Side-chain swaps in a nanobody designed against UPF0235 protein ENQ84_09470

The nanobody covers a mixed surface on UPF0235 protein ENQ84_09470 from Chloroflexota. The site includes largely nonpolar side chains on neighbouring strands, one side of a helix, an acidic turn and part of the N-terminal loop.

Target sequence: MTRHNVTLRDGRRGSALFVFVTPRSKRTEIVGLREDDTLHIRLAAPPIAGKANRELIRFLAEFLAVPPSQIEIVAGASGRKKLVSILGLDPDNVQEKLTQLRASSSQHP

Starting nanobody (VHH) sequence: QVQLVETGGGLVQPGGSLRLSCTASGFSFALFSVTWYRQAPGKQRELVAVIRGIRRSTNYTDSVRGRFTISRDNTKNMVYLQMNSLKPEDTAVYYCNVANTDSWGQGTQVTVSS

Folding the sequences together gives this model.
């Protein structure tokens, strides 16, 4: 397995999280957290890894307010379960954004 | 791919306390769910405690509830298991593991001798 641009990530310079994607959706949105805290995201993209991955990176960049170049899918690029790296964003900031969104979306019908 | 290291085990008397630590080298696991497991000789590995990375909720197997506390310090990239009121039945090798991985460390031995 070829190591992709994963360098030193010791919790001080970036974040990593697991994402589960559901392609072929009407819109790209966070569905919620799975039982193991994997972030579930619907993608408005076909189930083709290149297109789905680009849409995922676009969405996360917008949601986390970082350039897309700071987001990398470091494992699972061809599957639905993906390990994602976010350079330059502290884990506490990522957790805060996800917690704020969860509190808002918990009012679902 | 995520390699965890367990430390803090040792020999204690019944009723004693230990604090186990779990960290990763080269990778932040601050947003990951982490599970402590234990394995006594001749037994299968069993779940002890879980802490979620994003929700931060915790859960425990019944035999340790009220005695063990799982916690994390993301600034140090650490997860802890505080073990109080230890019993001989808690004797085991303790392992921590990140959800969605099958990478296991060497574990840390906890021995509670009566």
């Amino acid at each position: 397995m070829t190591r992709h641009n994963v360098t030193l990530r010791d919790g001080r310079r970036g974040s990593a999280l697991f994402v589960f994607v559901t392609p072929r959706s009407k819109r790209t949105e966070i569905v919620g957290l799975r039982e193991d805290d994997t972030l579930h995201i619907r993608l408005a993209a076909p189930p083709i890894a290149g297109k789905a991955n680009r849409e995922l990176i676009r969405f996360l960049a917008e949601f986390l307010a970082v350039p897309p170049s700071q987001i990398e899918i470091v494992a699972g690029a061809s599957g639905r379960k993906k390990l994602v790296s976010i350079l330059g964003l502290d884990p506490d900031n990522v957790q805060e954004k996800l917690t704020q969104l969860r509190a808002s979306s918990s009012q679902h019908p | 791919q995520v390699q965890l290291v367990e430390t803090g085990g040792g020999l204690v008397q019944p009723g004693g306390s230990l604090r186990l630590s779990c960290t990763a080298s080269g990778f932040s696991f601050a947003l990951f769910s982490v599970t402590w497991y234990r394995q006594a000789p001749g037994k299968q590995r069993e779940l002890v405690a879980v802490i979620r990375g994003i929700r931060r909720s915790t859960n425990y197997t019944d035999s340790v509830r009220g005695r063990f506390t799982i916690s994390r310090d993301n600034t140090k990239n650490m997860v802890y298991l505080q073990m109080n009121s230890l019993k001989p039945e808690d004797t085991a090798v303790y392992y921590c593991n990140v959800a969605n991985t099958d990478s296991w460390g060497q574990g840390t031995q906890v021995t509670v001798s009566s």

All structures and binding effects described here are computed, and none is measured. Residues are numbered sequentially along each chain, not by an antibody scheme. At the start, CDR1 of the binder lies against the strands, the N-terminal loop and the beginning of the helix. CDR2 spans the acidic turn and the helix, and CDR3 meets the turn and nearby strands. Each trial alters the best design so far, called the parent, and is compared with it. Swapped residues always belong to the binder.

Trial 1. Asparagine goes in place of Arg55 in CDR2. The arginine forms a salt bridge with target Asp37, hydrogen-bonds to the backbone of target Leu33 and lies near the like charge of target Arg102. In the prediction, this swap seems to hurt binding, and the parent stays. Asn55 makes no lasting contact, and the binder shifts on the target. A short, neutral amide probably cannot replace the reach and charge of arginine.

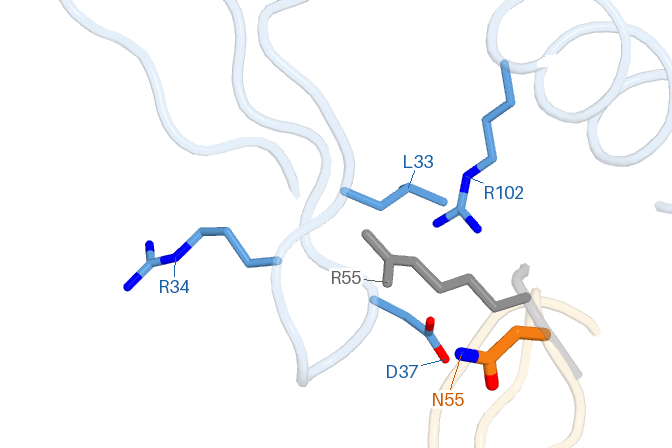
Asparagine in place of Arg55 near target Leu33, Asp37 and Arg102, with the old side chain gray, the new one orange and target residues blue. Throughout, dashed lines are the polar contacts of just the one model drawn; the text goes by what most predictions agree on, which may be fewer bonds.

Trial 2. Lysine goes in place of Ser28, a CDR1 residue that only grazes target Gly14, Ala16 and Pro91. In this variant, predicted recognition of the target is far poorer, and the swap is dropped. No reliable bound arrangement emerges, so the new contacts are unknown. The position may lack room for a long, charged side chain.

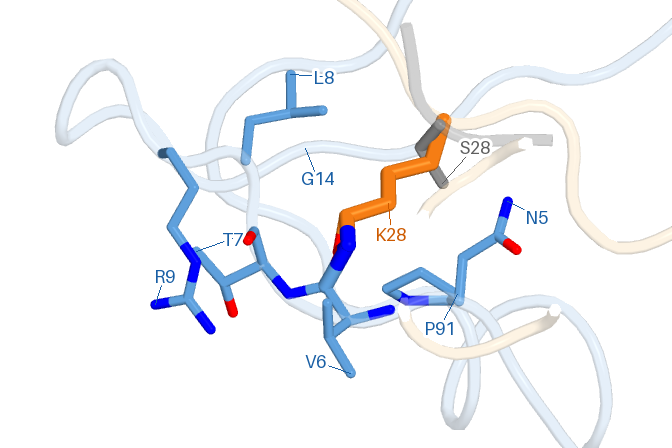
Lysine in place of Ser28, with target residues Asn5 to Arg9, Gly14 and Pro91.

Trial 3. CDR1 receives valine in place of Phe27 and methionine in place of Ser33. The phenylalanine rests on target Val6, Ala16 and Leu83, while the serine hydrogen-bonds to the backbone of target Asp36. Owing to these swaps, the modelled complex strengthens, and the variant becomes the parent. Val27 just brushes target Leu8, and Met33 lies against target Asp36. These contacts do not readily explain the gain, and neither swap can be credited alone.

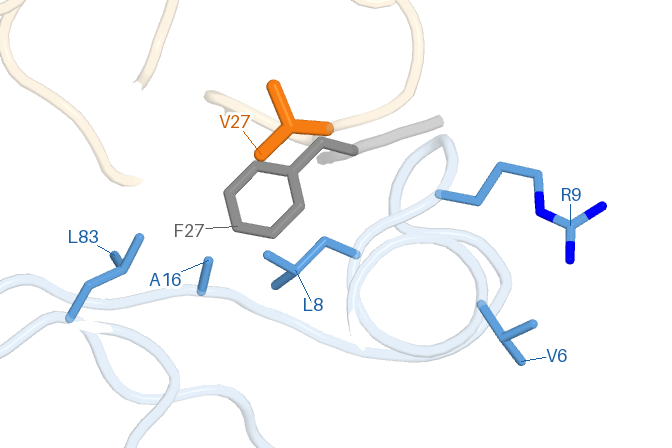
Valine in place of Phe27, with target Val6, Leu8, Ala16 and Leu83.

Trial 4. CDR3 receives asparagine in place of Ala99 and histidine in place of Asn100. The alanine scarcely reaches target Phe18 and Asp36, whereas Asn100 contacts target Phe18 and Lys81 and hydrogen-bonds to Asp36 and Thr38. Applied to this binder, the pair is predicted to be beneficial for binding, and both swaps are carried forward. Asn99 now lies on target Phe18 and hydrogen-bonds to Thr38, to the Asp36 backbone and, through its own backbone, to Lys81. His100 rests against target Asp36. An amide, which both donates and accepts hydrogen bonds, may be better placed at position 99.

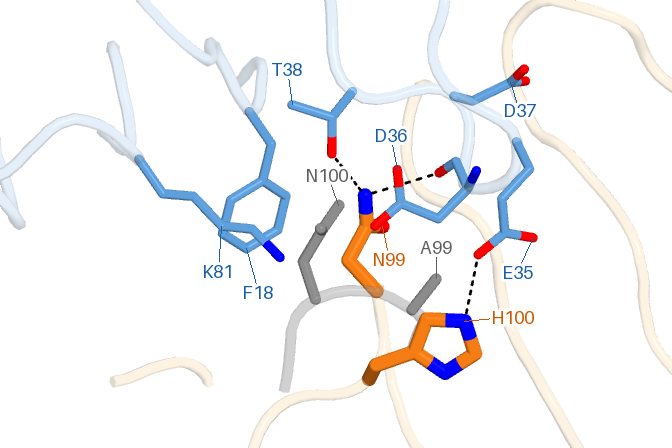
Asparagine in place of Ala99 and histidine in place of Asn100, with target Phe18, Asp36, Thr38 and Lys81.

Trial 5. Tyrosine goes in place of Phe32, whose ring extends from CDR1 onto the target strand residues Ala16, Leu17, Phe18 and Leu83. The swap seems to hurt predicted binding severely and is not kept. The variant cannot be placed on the target with confidence. Tyrosine adds only a hydroxyl, which suggests that this nonpolar patch offers that group neither space nor a hydrogen-bond partner.

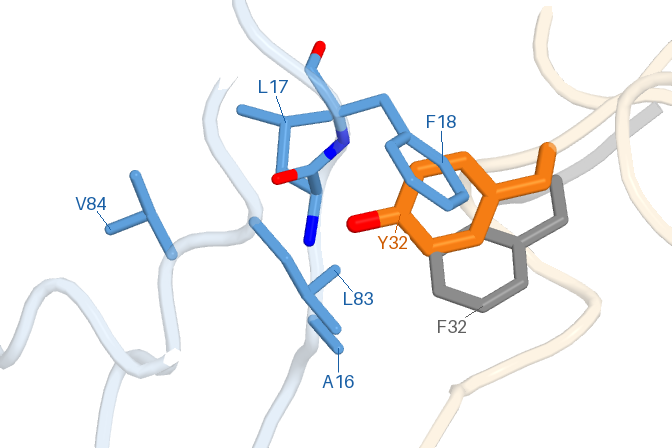
Tyrosine in place of Phe32, laid onto the parent's pose, with target Ala16, Leu17, Phe18 and Leu83.

Trial 6. Arginine goes in place of Leu31, and glycine in place of Asn99. The CDR1 leucine nestles among target Leu17, Pro91, Val94 and Gln95, where strand meets helix, and the asparagine contacts target Phe18, Asp36, Thr38 and Lys81. In the double variant, computed recognition is much poorer, so the parent stands. No dependable model of the complex results. A charge in a mostly nonpolar recess, the loss of the amide's hydrogen bonds, or both could be responsible.

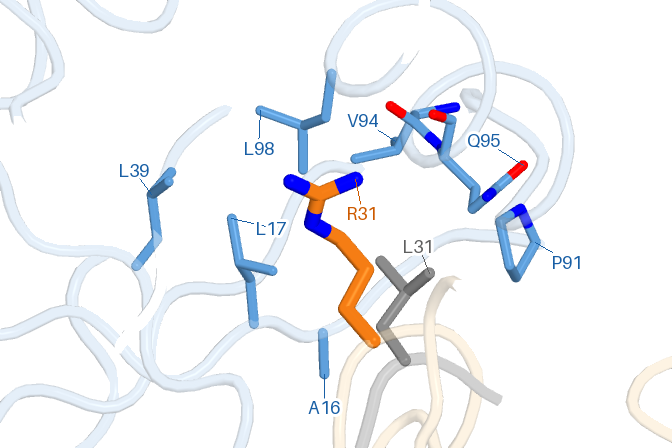
Arginine in place of Leu31, laid onto the parent's pose, with target Leu17, Pro91, Val94 and Gln95.

Trial 7. Histidine goes in place of Asn99, which touches target Phe18 and hydrogen-bonds with Asp36, Thr38 and Lys81. Owing to this swap, the complex is expected to weaken, and asparagine is retained. His99 leans on target Asp36 but makes none of those hydrogen bonds. Although also polar, the larger ring probably presents its donor and acceptor in an unsuitable geometry.

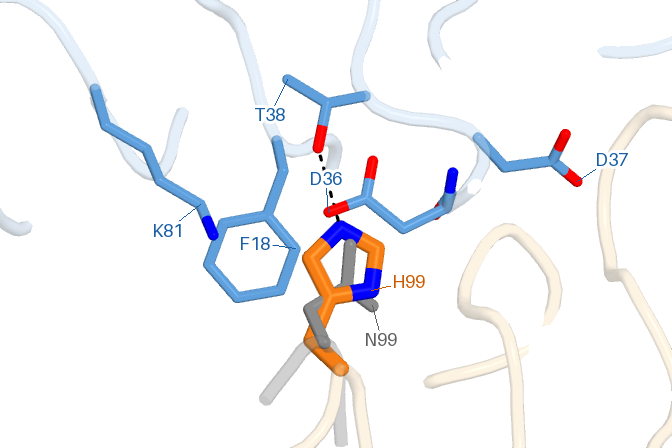
Histidine in place of Asn99, with target Phe18, Asp36, Thr38 and Lys81.

Trial 8. Phenylalanine returns in place of Val27, and methionine goes in place of Phe32. In the parent, the valine lightly touches target Val6 and Ala16, and Phe32 covers target Ala16, Leu17, Phe18 and Leu83. Applied together, the swaps are predicted to be detrimental to binding, and neither is kept. Phe27 contacts target Ala16, while Met32 keeps target Ala16 and Phe18 but loses Leu17 and Leu83. A flexible chain may fill this patch less completely than a ring, though the swap at position 27 may also contribute.

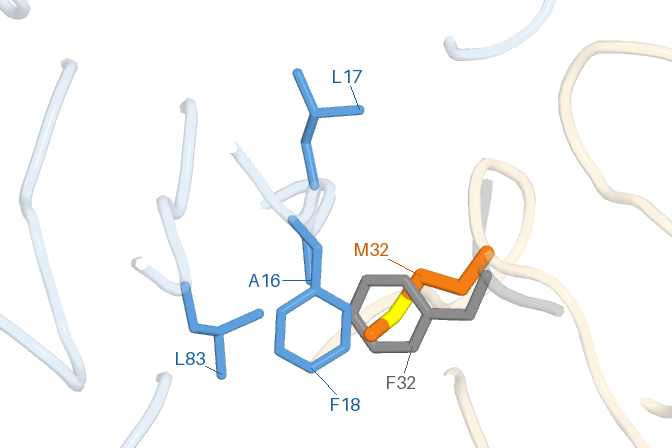
Methionine in place of Phe32, with target Ala16, Leu17, Phe18 and Leu83.

Trial 9. Leucine goes in place of Phe32, on the same strand patch, and isoleucine in place of Arg52. This CDR2 arginine engages target Glu35 through a salt bridge and a hydrogen bond to its backbone, and also lies against Asp37. In this variant, modelled recognition is far poorer, and the parent is unchanged. The binder's position is too uncertain for contacts to be assigned. Reduced nonpolar coverage and lost charge pairing are both plausible causes, and the trial cannot separate them.

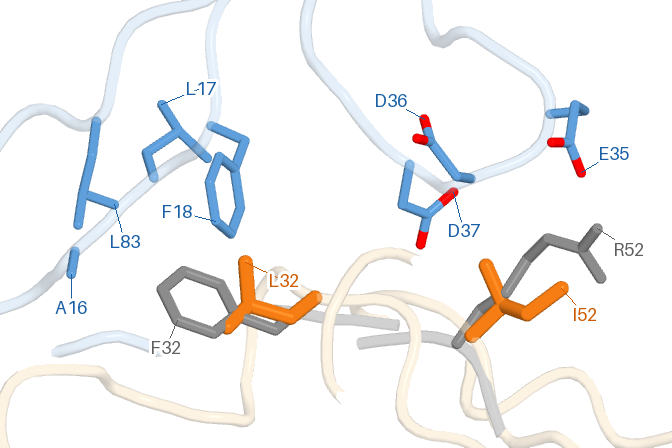
Leucine in place of Phe32 and isoleucine in place of Arg52, laid onto the parent's pose, with target Phe18, Glu35, Asp37 and Leu83.

Trial 10. Aspartate goes in place of Gly26, a CDR1 residue that skims target Val6, Thr7 and Leu8. Owing to this swap, the predicted complex strengthens, and the variant becomes the parent. Asp26 makes only glancing contact with target Thr7, Leu8 and Arg9. Attraction to that arginine or a less flexible CDR1 could help, but no salt bridge appears and the contacts leave the cause open.

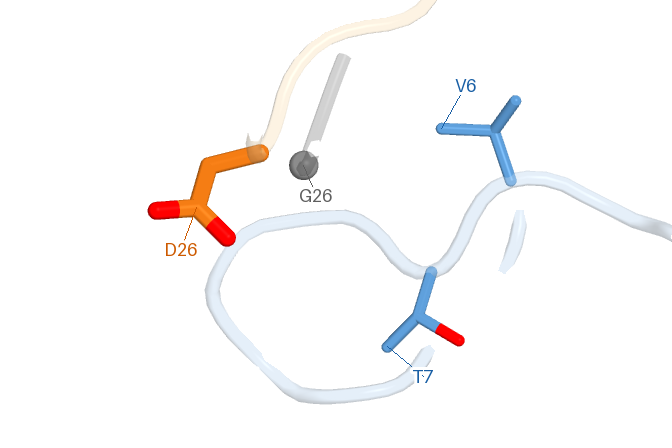
Aspartate in place of Gly26, with target Val6 and Thr7.

Trial 11. Phenylalanine goes in place of His100, which rests against target Asp36. Applied to this binder, the swap is predicted to be about neutral for binding, and the parent stays. Phe100 makes the same contact, while elsewhere binder Arg52 loses its salt bridge to target Glu35. The polar atoms of histidine appear to add little here.

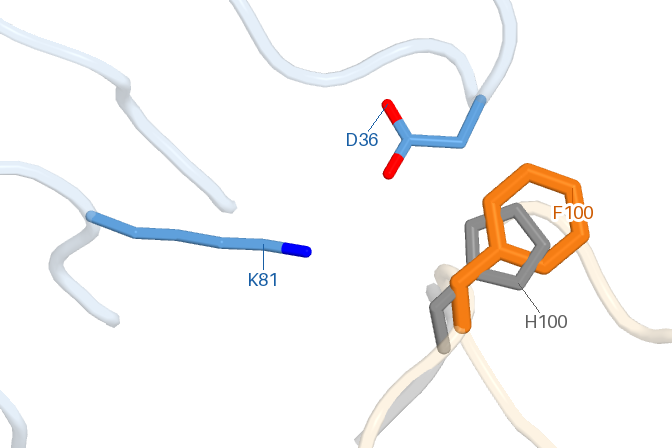
Phenylalanine in place of His100, with target Asp36 and Lys81.

Trial 12. Tyrosine goes in place of Phe32, and threonine in place of Arg56. The phenylalanine occupies the strand patch, while the CDR2 arginine reaches the helix, pairing with target Asp92 and lying along Gln95. The combination seems to hurt computed binding greatly and is discarded. No trustworthy binding mode is found. Tyrosine alone has a similar effect in trial 5, so this result says little about Arg56.

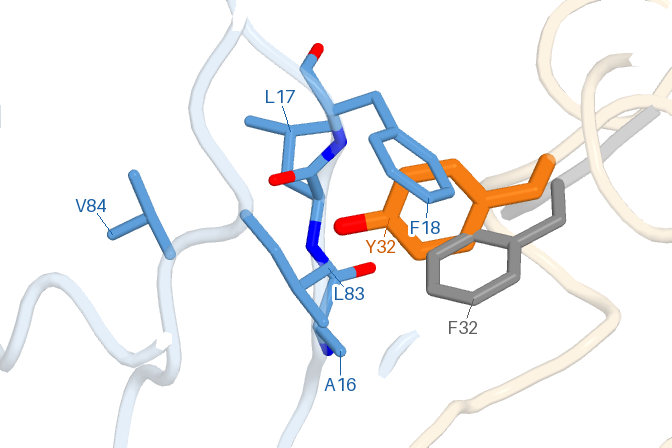
Tyrosine in place of Phe32, superposed on the parent's pose beside target Ala16, Leu17, Phe18 and Leu83.

Trial 13. Tyrosine goes in place of Arg55, which in this parent hydrogen-bonds to the backbones of target Leu33 and Arg34 and forms a salt bridge with Asp37. In the tyrosine variant, predicted recognition is far poorer, and arginine is retained. The ring settles against target Leu33, Thr99 and Arg102 without those polar links. Binder Met33 gains contact with target Asp37, but binder Arg52 loses its salt bridge. Together with trial 1, this suggests that the bonds made by Arg55 outweigh any repulsion from target Arg102.

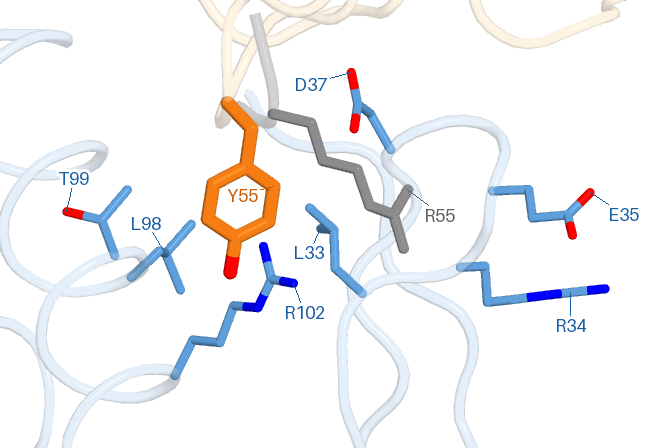
Tyrosine in place of Arg55, with target Leu33, Arg34, Asp37, Thr99 and Arg102.

Trial 14. Asparagine goes in place of Asp26, and lysine in place of Ile54. The aspartate grazes target Thr7, Leu8 and Arg9. The CDR2 isoleucine fits against target Leu33, Asp37 and Leu98, and its backbone hydrogen-bonds to Asp37 and Gln95. Owing to these swaps, the modelled complex weakens sharply, and both are dropped. The variant has no well-defined placement. A charge beside the target leucines seems the likelier cause, although trial 10 suggests that losing Asp26 could matter too.

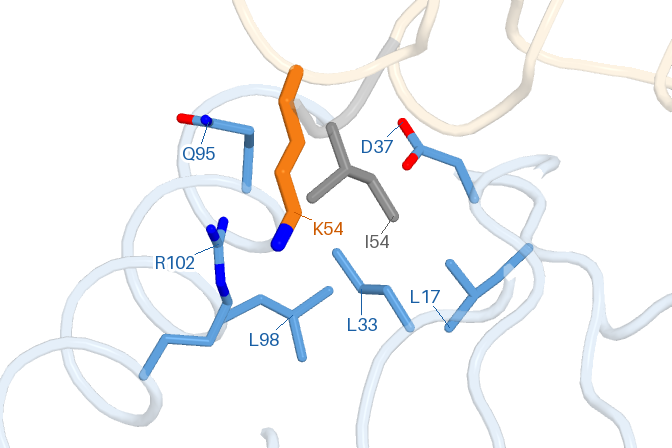
Lysine in place of Ile54, laid onto the parent's pose, with target Leu33, Asp37, Gln95 and Leu98.

Trial 15. Asparagine returns in place of His100, which contacts target Asp36. Applied to this binder, the swap is predicted to be roughly neutral for binding, and histidine stays. Asn100 only brushes target Asp36 and Lys81. Since this reversal makes little difference, the gain in trial 4 probably comes mainly from Asn99.

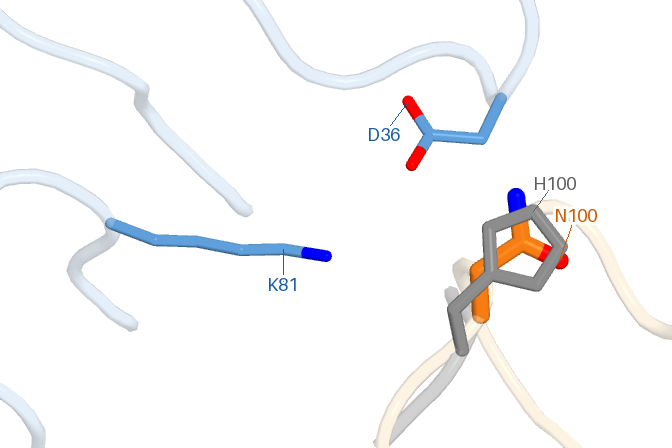
Asparagine in place of His100, with target Asp36 and Lys81.

Trial 16. Lysine goes in place of Phe32, the ring on target Ala16, Leu17, Phe18 and Leu83. The swap seems to hurt predicted binding severely, and the parent stands. No convincing complex is obtained. Lysine would probably have to shed water from its charged tip to occupy this patch, while supplying less flat, nonpolar surface.

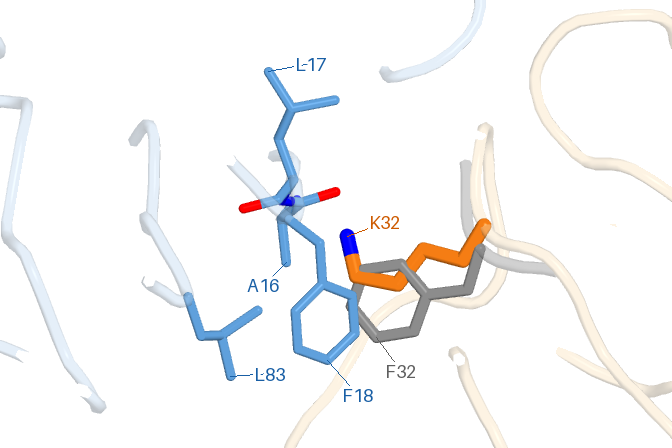
Lysine in place of Phe32, laid onto the parent's pose, with target Ala16, Leu17, Phe18 and Leu83.

The best design overall is the one from trial 10, which differs from the start by carrying Asp26, Val27, Met33, Asn99 and His100. It is predicted to bind far better than the starting nanobody, and its interface is modelled with confidence.

Final sequence: QVQLVETGGGLVQPGGSLRLSCTASDVSFALFMVTWYRQAPGKQRELVAVIRGIRRSTNYTDSVRGRFTISRDNTKNMVYLQMNSLKPEDTAVYYCNVNHTDSWGQGTQVTVSS

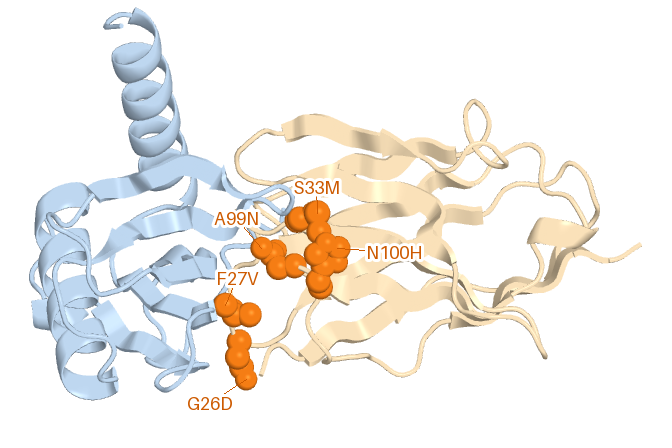
The whole final complex, with the target pale blue, the binder pale orange and the side chains that differ from the start as orange spheres.

Against this target, the predictions favor a binder with nonpolar anchors and well-placed polar groups around the acidic turn. The clearest preference is for phenylalanine at binder position 32, over target Ala16, Leu17, Phe18 and Leu83. Binder Leu31 and Ile54 add aliphatic contact between the strands and the helix, though each is varied only alongside another swap. Near the turn, the predictions favor arginine at position 55, reaching target Asp37 and the nearby backbone, and asparagine at 99, bonding to target Asp36 and Thr38. Binder Arg52 and Arg56 pair with target Glu35 and Asp92 respectively, but their individual value is untested.

Aspartate at binder position 26 and the combination of Val27 with Met33 are also favored, for less evident reasons, while position 100 accepts histidine, phenylalanine or asparagine. The predictions argue against a hydroxyl or a positive charge at 32, lysine at 28, neutral replacements at 55 and histidine at 99, and more tentatively against positive charges at 31 and 54.